An arginine stands out on this face of the mitochondrial inner membrane protein Mpv17 from Gastropoda, offering a long, positively charged side chain beside a largely hydrophobic, helical surface. The binder set against it is a 72-residue minibinder that meets the target mainly through its first and third helices.

Target sequence: MVTRLWQGYSRLLKTYPLRTMAFTTGTIMTAGDCISQLAIERKGLQQYDLKRSSRFLVLGFCFFGPMMRGWYLTLDKLYAGKKFAAIKMMATDQLCMSPFFLSTFLTVMGLLKGETIQEIKNKFQKEFLPLLFTSYKIWPLAQLINFYVLPLQHRVLFVNCVALGWNTYLAWVTERKQ

Starting binder sequence: SPQNAATLRALIGFFEATAALMDDDLSEEEKDEAVRRARDALDDAIDAASDDPDLQLPLRFLKALVEYLRNN

Structure prediction before any mutation:
Amino acid sequence: MVTRLWQGYSRLLKTYPLRTMAFTTGTIMTAGDCISQLAIERKGLQQYDLKRSSRFLVLGFCFFGPMMRGWYLTLDKLYAGKKFAAIKMMATDQLCMSPFFLSTFLTVMGLLKGETIQEIKNKFQKEFLPLLFTSYKIWPLAQLINFYVLPLQHRVLFVNCVALGWNTYLAWVTERKQ
Amino acid sequence: SPQNAATLRALIGFFEATAALMDDDLSEEEKDEAVRRARDALDDAIDAASDDPDLQLPLRFLKALVEYLRNN
């Protein structure tokens, strides 16, 4: 059962790499916001903010899906055929993806909300470094567990669960009133 | 509320259309129908949000994406 779902997803990634990445990212970010609003912020259905969820959907589907596709193509281009390419790609991804992701997140989300450039800069000053340090705590640990503890067939599920939890946290921290 | 219901229908329609566009087992007619339903729902939500530009912007992005994905 799990193997069939993995094979189907892998086939979609090969056939429609941009669409699959966009759909996956958009779904995870929207679901993370939904969990944040209902489970963490404890909103009732009448208090649920669909505008907020639509912004996370747009950000994941329209921006991060294509961005992640381009990021991994760029990593492959930079290190293809080079000695120790896999280690170099992993190190670059772990060090550079989080600052790039968070910078894009704060900027695009602010623009979607109609915030001024100064308001976006203020959010950067308050939120960028705490979120970056949290990301550096979570993702290297998650990847160590993923590669050294889990069998191959469970690794995608584990990473998606971590991603869902991360995006739930991200939605909660960035959308709560300060 | 009418605005929230229209927005929810638009988001659901968007997910249905994008899922249909990735499904090789669907005919082109079935894909076109899914996209049409999503477009109509998004247009309804955009009209319902006429006084709310913070909602219109994400809805317009979603509409543009659905149409881009259909045309490749």
């Amino acid at each position: 059962m799990v193997t069939r779902l993995w094979q189907g997803y892998s086939r979609l990634l090969k056939t429609y790499p941009l669409r699959t990445m966009a759909f996956t990212t958009g779904t995870i970010m929207t679901a993370g916001d939904c969990i944040s609003q209902l489970a963490i912020e404890r909103k009732g259905l009448q208090q649920y903010d669909l505008k907020r969820s639509s912004r996370f959907l747009v950000l994941g589907f329209c921006f991060f899906g294509p961005m992640m596709r381009g990021w991994y193509l760029t990593l492959d281009k930079l290190y293809a055929g080079k000695k120790f390419a896999a280690i170099k790609m992993m190190a670059t991804d772990q060090l550079c993806m989080s600052p790039f992701f968070l910078s894009t997140f704060l900027t695009v989300m602010g623009l979607l909300k109609g915030e001024t450039i100064q308001e976006i800069k203020n959010k950067f000053q308050k939120e960028f470094l705490p979120l970056l340090f949290t990301s550096y705590k979570i993702w290297p640990l998650a990847q160590l567990i993923n590669f050294y503890v889990l069998p191959l067939q469970h690794r995608v599920l584990f990473v998606n669960c971590v991603a869902l939890g991360w995006n739930t946290y991200l939605a909660w921290v960035t959308e709560r009133k300060q | 509320s009418p605005q929230n219901a229209a927005t929810l229908r638009a988001l659901i329609g968007f997910f249905e259309a994008t899922a249909a566009l990735m499904d090789d087992d669907l005919s082109e007619e079935e894909k076109d129908e899914a996209v049409r339903r999503a477009r109509d729902a998004l247009d309804d939500a955009i009209d319902a949000a006429s006084d709310d530009p913070d909602l219109q912007l994400p809805l317009r992005f979603l509409k543009a994406l659905v149409e881009y994905l259909r045309n490749n």

All structures and binding effects described here come from computation, and none is an experimental finding. Each mutant is made from the working design, the best binder up to that point, and is compared with it. Swaps are always in the binder, and residues belong to the binder unless marked as the target's.

What is the effect of asparagine in place of Leu8, together with phenylalanine in place of Leu55?

Prediction: The calculation disfavors this mutant. In the starting design, Leu8 on helix 1 lies against target Leu50, and Leu55 on helix 3 against target Lys51. The mutant cannot be placed reliably on the target. A polar amide may suit a leucine neighbor poorly, but the two swaps cannot be judged separately here.

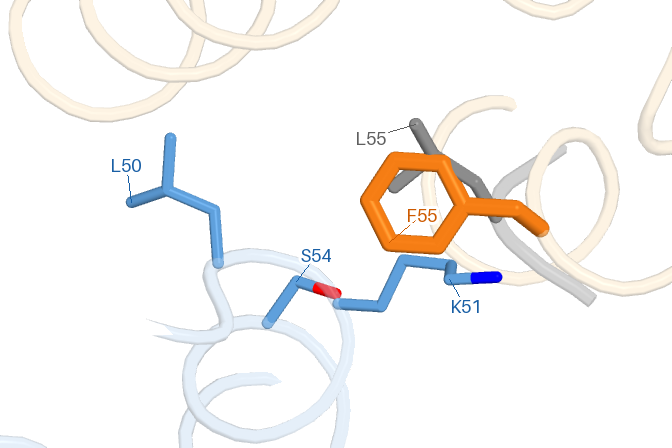
Phenylalanine in place of Leu55, overlaid on the earlier design's pose near target Leu50, Lys51 and Ser54, with the old side chain gray, the new one orange and target residues blue. In every panel, a dashed line is a polar contact in that particular model; the text counts only contacts that most of the models share.

How does the binder fare with aspartate in place of Phe15?

Prediction: The predicted effect is negative. Phe15, on helix 1, rests against target Phe23, Thr27 and Leu57, and with aspartate there is no dependable binding arrangement. A short, charged side chain probably pays to shed its water in this mostly nonpolar patch while replacing little of the ring's surface.

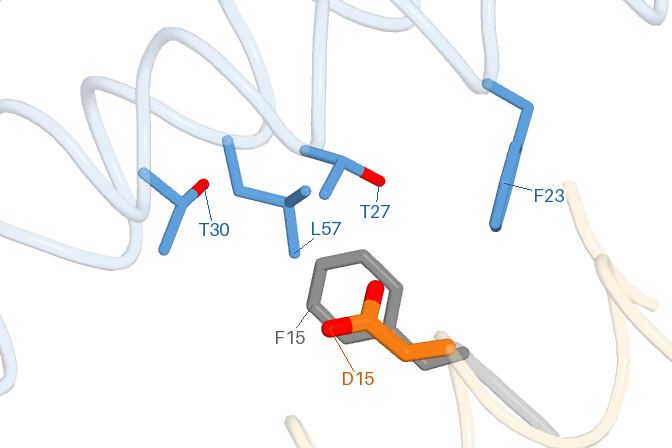
Aspartate in place of Phe15, with target Phe23, Thr27, Thr30 and Leu57.

What happens with phenylalanine in place of Leu69?

Prediction: This swap is predicted to be beneficial and enters the working design. Near the end of helix 3, leucine touches only target Arg19. Phenylalanine keeps that contact and the backbone hydrogen bond to it, and also reaches target Leu18 and Ala22, suggesting that the ring covers this nonpolar surface more fully. Elsewhere, Phe15 gains target Phe61, and Met22 gains target Tyr16 and Thr20.

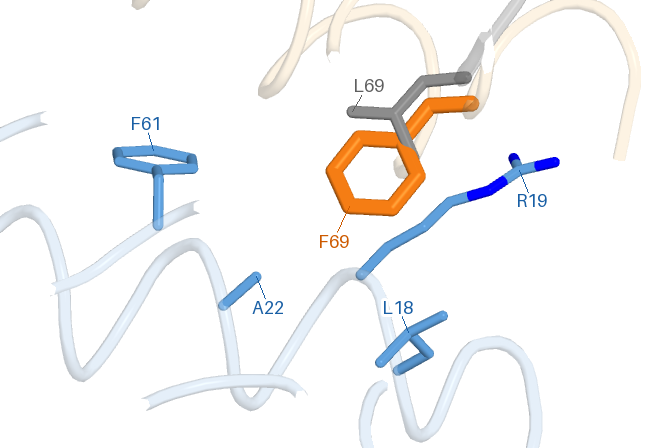
Phenylalanine in place of Leu69, with target Leu18, Arg19, Ala22 and Phe61.

What follows from serine in place of Thr18 and arginine in place of Leu65?

Prediction: By the model, this mutant is more likely to bind, and both swaps are kept. On helix 1, Ser18 touches target Phe23 as well as target Phe61, the threonine's partner. On helix 3, Arg65 stays against target Cys62 and trades leucine's contact with target Phe61 for a hydrogen bond to its backbone. Phe69 gains contact with target Phe61 as Phe15 loses it. Either swap could be responsible.

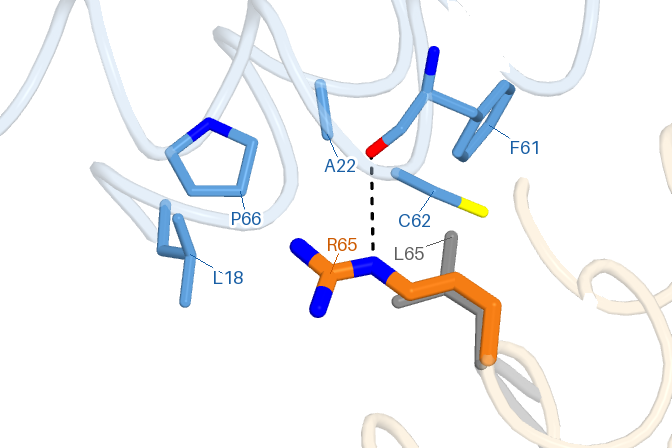
Arginine in place of Leu65, with target residues including Phe61 and Cys62.

How does the model treat tyrosine in place of Phe15, paired with serine in place of Lys31?

Prediction: The pair is predicted to be deleterious. Tyr15 keeps target Phe23 and Leu57, adds target Phe61 and hydrogen-bonds to target Thr27. Ser31, on helix 2, gives up a faint contact with target Tyr16. Meanwhile Leu8, Met22 and Phe69 lose target Leu50, Thr20 and Ala22, respectively. Making room for the hydroxyl may shift the binder, though the serine could also contribute.

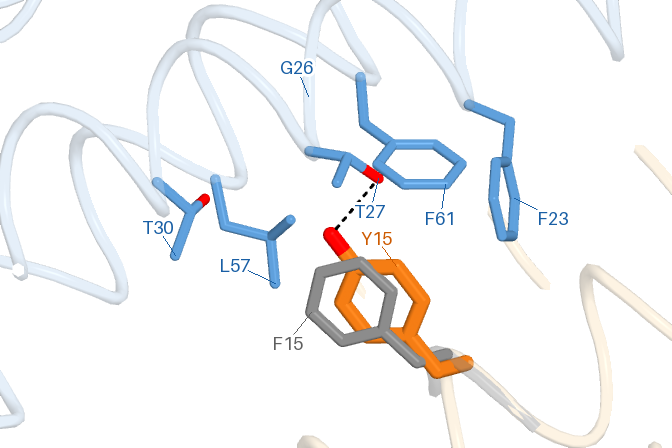
Tyrosine in place of Phe15, with target Phe23, Thr27, Leu57 and Phe61 among its neighbors.

What about aspartate in place of Leu55, with leucine in place of Arg65?

Prediction: Binding becomes less likely, by the model. Asp55 stays against target Lys51 and forms a salt bridge with it, but Asp52, in the preceding loop, loses its own, so one ion pair simply replaces another. Leu65 touches target Phe61 and Cys62 without arginine's hydrogen bond. The cost cannot be assigned to either swap alone.

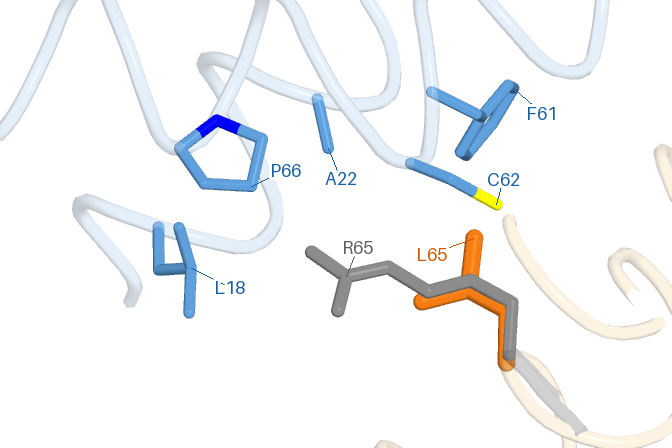
Leucine in place of Arg65, with target residues including Phe61 and Cys62.

What comes of glutamine in place of Met22 and leucine in place of Asp54?

Prediction: The predicted effect is strongly negative. Met22, at the end of helix 1, nestles among target Tyr16, Arg19, Thr20 and Phe23, whereas Asp54 on helix 3 only grazes target Lys51, Leu112, Lys113 and Gly114. The mutant yields no trustworthy complex. Replacing the well-surrounded methionine with a polar amide is a plausible cause, although the leucine cannot be excluded.

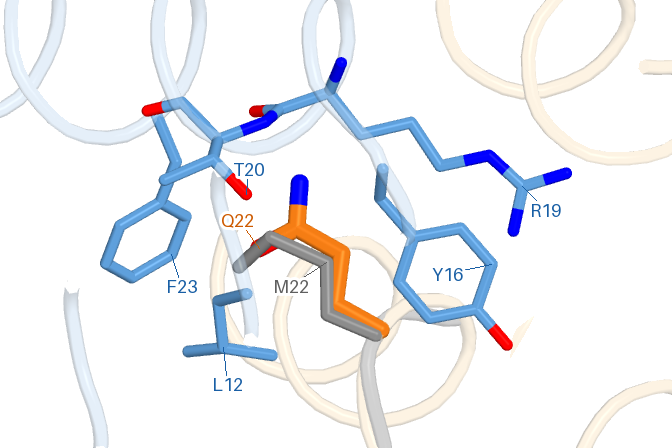
Glutamine in place of Met22, overlaid on the earlier design's pose among target Leu12, Tyr16, Arg19, Thr20 and Phe23.

How does a mutant with glutamate in place of Asp54 and alanine in place of Arg65 compare?

Prediction: It is favored by the calculation and becomes the working design. Glutamate, one methylene longer than aspartate, settles against target Lys113, though without a salt bridge. Ala65 touches target Phe61, giving up the hydrogen bond and the contact with target Cys62. Phe15 gains target Thr30, while Met22 loses target Tyr16. Arginine's hydrogen bond appears dispensable, but the credit belongs to the pair.

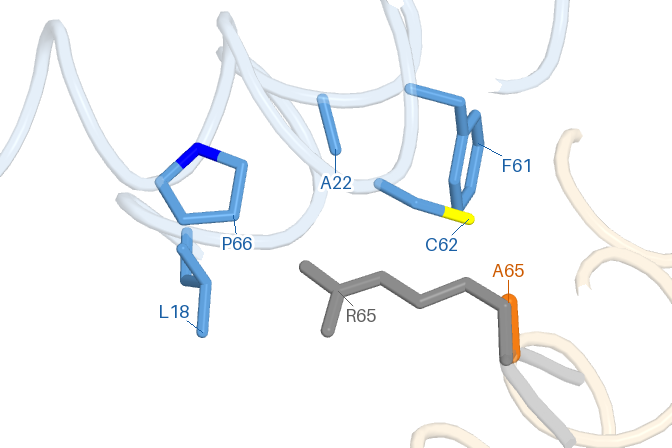
Alanine in place of Arg65, with target residues including Phe61 and Cys62.

What does phenylalanine in place of Leu55 do on its own?

Prediction: The swap is predicted to be deleterious. The ring lies against target Lys51 as leucine does, but Asp52 no longer packs against that lysine. Farther away, Phe15 loses target Thr30 and Ala19 loses target Phe23. The extra bulk finds no new partner and may nudge the binder out of position.

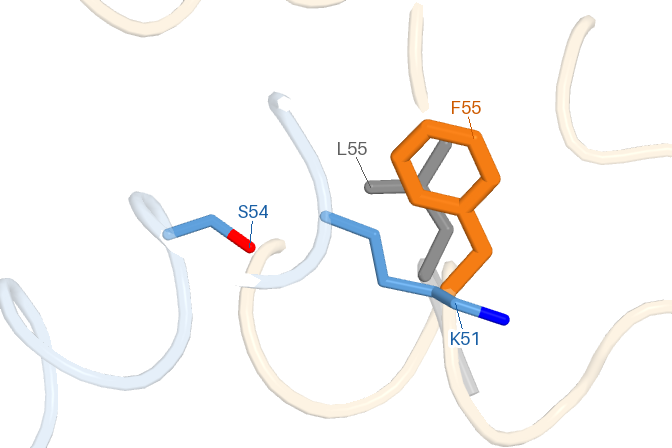
Phenylalanine in place of Leu55, with target Lys51 and Ser54.

What is expected from isoleucine in place of Ala19 and tryptophan in place of Phe69?

Prediction: This mutant is less likely to bind, by the model. Ile19, on helix 1, touches target Phe23 just as alanine does. Trp69 retains target Arg19, Ala22 and Phe61, along with the backbone hydrogen bond, but misses target Leu18. Phe15 also loses target Thr30, and Met22 target Thr20. One or both larger side chains may fit less closely.

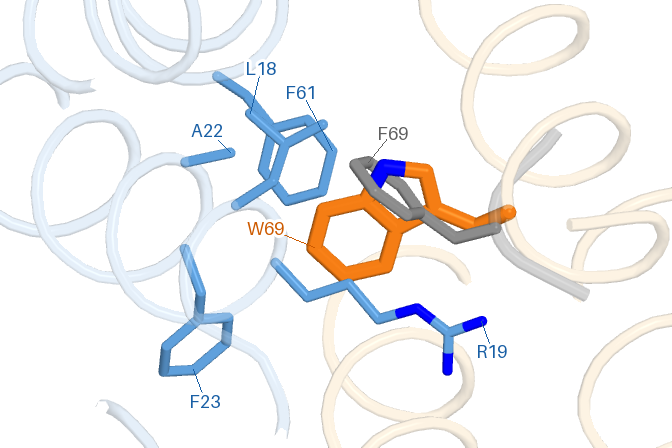
Tryptophan in place of Phe69, with target Leu18, Arg19, Ala22, Phe23 and Phe61.

What happens with threonine in place of Pro58 and tyrosine in place of Phe69?

Prediction: The calculation disfavors the combination. On helix 3, Thr58 adds target Arg55 and Val58 to proline's contact with target Ser54, and Tyr69 keeps all of phenylalanine's partners. Glu54 gains target Gly114, while packing is lost between Ala19 and target Phe23 and between Asp52 and target Lys51. These mixed changes do not clearly explain the outcome.

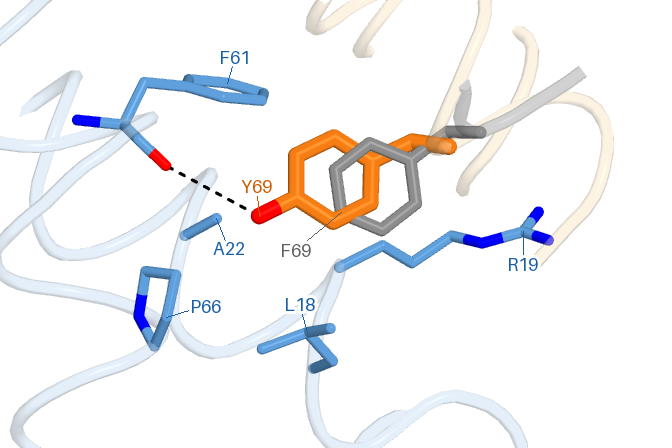
Tyrosine in place of Phe69, with target Leu18, Arg19, Ala22, Phe61 and Pro66.

How does the binder respond to threonine in place of Ser18 and leucine in place of Pro58?

Prediction: The pair is predicted to be roughly neutral and is not carried forward. Thr18 shares serine's partners, target Phe23 and Phe61. Leu58 extends beyond target Ser54 to target Arg55, Val58 and Leu112, and Glu54 forms a salt bridge with target Lys51. However, Leu57 loses target Leu112 and Phe15 loses target Thr30, so gains and losses may cancel.

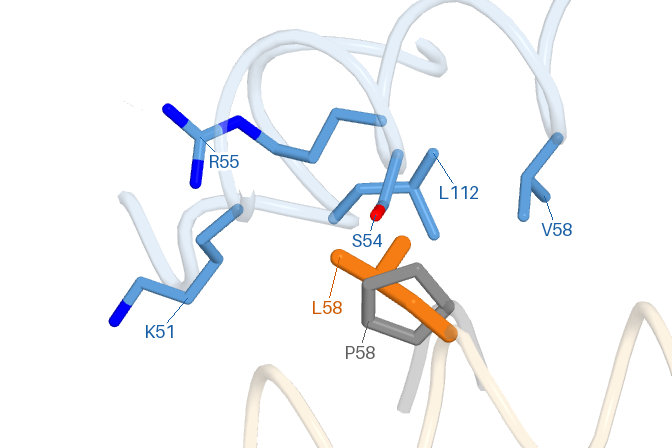
Leucine in place of Pro58, with target Lys51, Ser54, Arg55, Val58 and Leu112.

What results from glutamate in place of Leu21 and leucine in place of Phe69?

Prediction: Their predicted effect is negative. Late in helix 1, Glu21 exchanges a backbone hydrogen bond to target Arg19 for a salt bridge. Leu69 merely brushes that arginine and loses target Leu18, Ala22 and Phe61. Leu11 gains target Ser54, but Ser18 loses target Phe61. The earlier single swap at position 69 suggests that removing the ring is costly, while glutamate's own effect remains unknown.

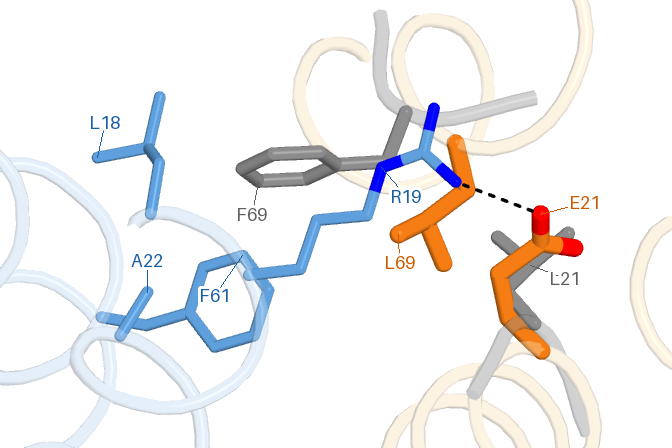
Leucine in place of Phe69 and glutamate in place of Leu21, with target Leu18, Arg19, Ala22 and Phe61.

What about valine in place of Phe14, combined with tryptophan in place of Leu57?

Prediction: The model rates this mutant less likely to bind. On helix 1, Phe14 spans target Leu57 and Phe61, but valine reaches only the latter. On helix 3, the binder's own Leu57 rests on target Leu112, which tryptophan hardly touches. Phe15 and Ala19 both lose target Phe23, although Leu11 gains target Ser54. Poorer hydrophobic packing on either helix could explain the result.

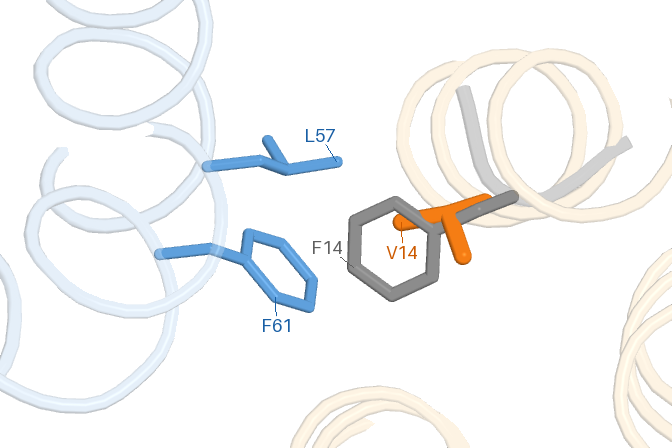
Valine in place of Phe14, with target Leu57 and Phe61.

What is the effect of tyrosine in place of Leu21?

Prediction: It is strongly disfavored by the calculation. Tyr21 keeps the backbone hydrogen bond to target Arg19 and adds packing against it. Yet Phe15 and Ala19 lose target Phe23, and Phe69 loses target Leu18. A bulky ring beside the arginine may gain its local contact by levering the main hydrophobic surfaces apart.

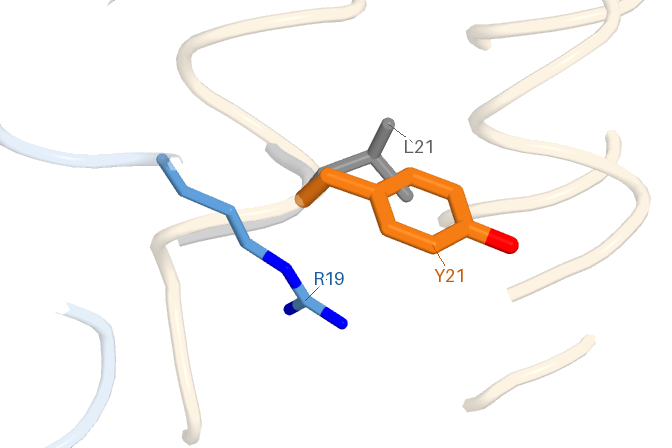
Tyrosine in place of Leu21, with target Arg19.

How does a mutant with leucine in place of Asn4 and methionine in place of Ala19 fare?

Prediction: The predicted effect is about neutral, and the working design stays as it is. Both new side chains keep the old partners, target Leu50 for position 4, early in helix 1, and target Phe23 for position 19. Leu8 loses target Leu50, Glu54 loses target Lys113, and Phe69 loses its hydrogen bond to target Arg19. The contacts do not show what offsets these losses.

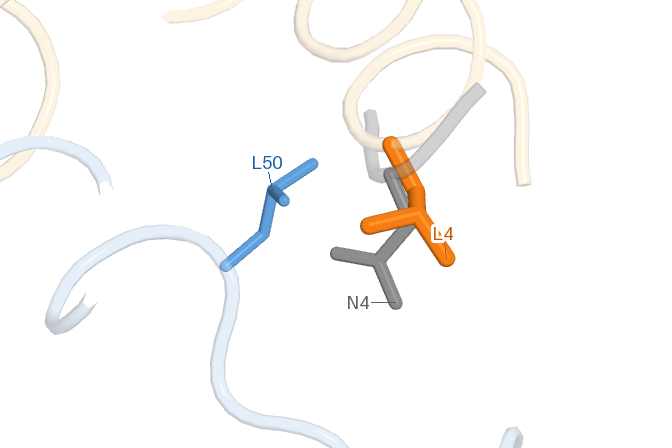
Leucine in place of Asn4, with target Leu50.

What follows from leucine in place of Phe14 and isoleucine in place of the binder's Phe61?

Prediction: These swaps are predicted to be highly deleterious together. Leu14 still meets target Leu57 and Phe61. Ile61, in the middle of helix 3, keeps target Val58 and picks up target Cys62, but loses target Phe63 and Leu112. Ser18, Ala19 and Glu54 also lose target Phe61, Phe23 and Lys113, respectively. Smaller aliphatic side chains probably cannot match the rings' reach, though the share of each swap is unresolved.

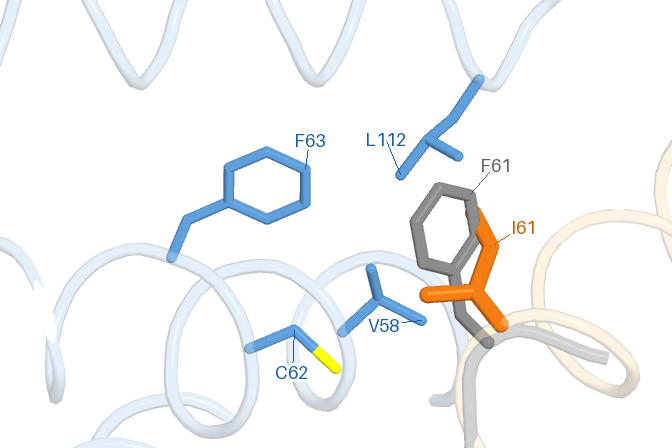
Isoleucine in place of binder Phe61, with target Val58, Cys62, Phe63 and Leu112.

What happens with phenylalanine in place of the binder's Leu57?

Prediction: The calculation disfavors it. Leucine sits against target Leu112, whereas phenylalanine only skims it. Tryptophan behaves similarly at this position, suggesting that leucine's branched shape fits here better than a larger, flat ring.

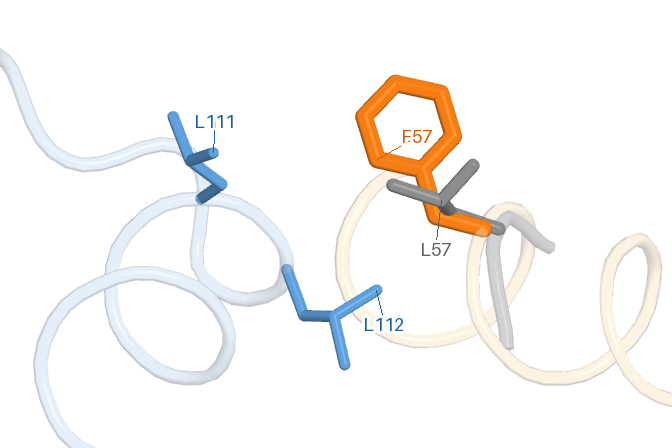
Phenylalanine in place of binder Leu57, with target Leu111 and Leu112.

The best design overall carries serine in place of Thr18, glutamate in place of Asp54, alanine in place of Leu65 and phenylalanine in place of Leu69. By the model, it is far more likely to bind than the starting design, and its interface is predicted with confidence.

Final binder sequence: SPQNAATLRALIGFFEASAALMDDDLSEEEKDEAVRRARDALDDAIDAASDDPELQLPLRFLKAAVEYFRNN

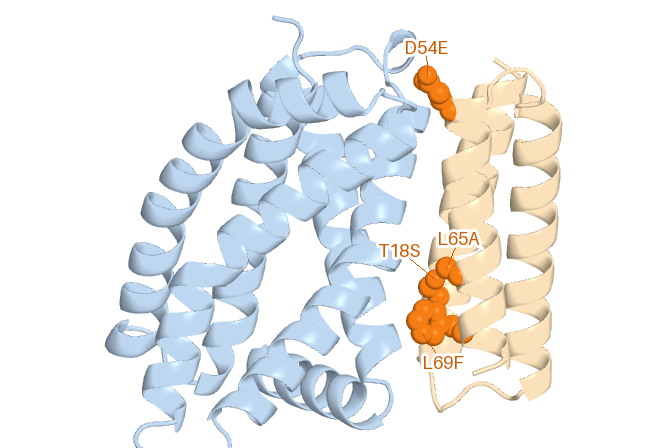
The whole final complex, with the target pale blue, the binder pale orange and side chains that differ from the start as orange spheres.

The predictions favor a binder that presents a fitted hydrophobic face on two helices. On helix 1, Phe14 and Phe15 cover the patch formed by target Phe23, Thr27, Thr30, Leu57 and Phe61, while flexible, nonpolar Met22 lies among target Leu12, Arg19, Thr20 and Phe23. On helix 3, leucines suit positions 55 and 57, and binder Phe61 spans target Val58, Phe63 and Leu112. Phenylalanine at 69 has the clearest support, covering target Leu18 and Ala22 while target Arg19 makes backbone hydrogen bonds with positions 21 and 69. Small residues at 18 and 65 and glutamate at 54 accompany this face, though the evidence for them, as for positions 14, 22 and 61, comes from paired swaps.

The predictions argue against aspartate at 15, aromatic bulk at 21, 55 or 57, and leucine at 69. Less directly, they discourage tyrosine at 15, a polar residue at 22, smaller side chains at 14 and 61, and tyrosine or tryptophan at 69. Overall, they favor preserving the packing around target Phe23 and Phe61 over adding a salt bridge or an extra contact at the rim.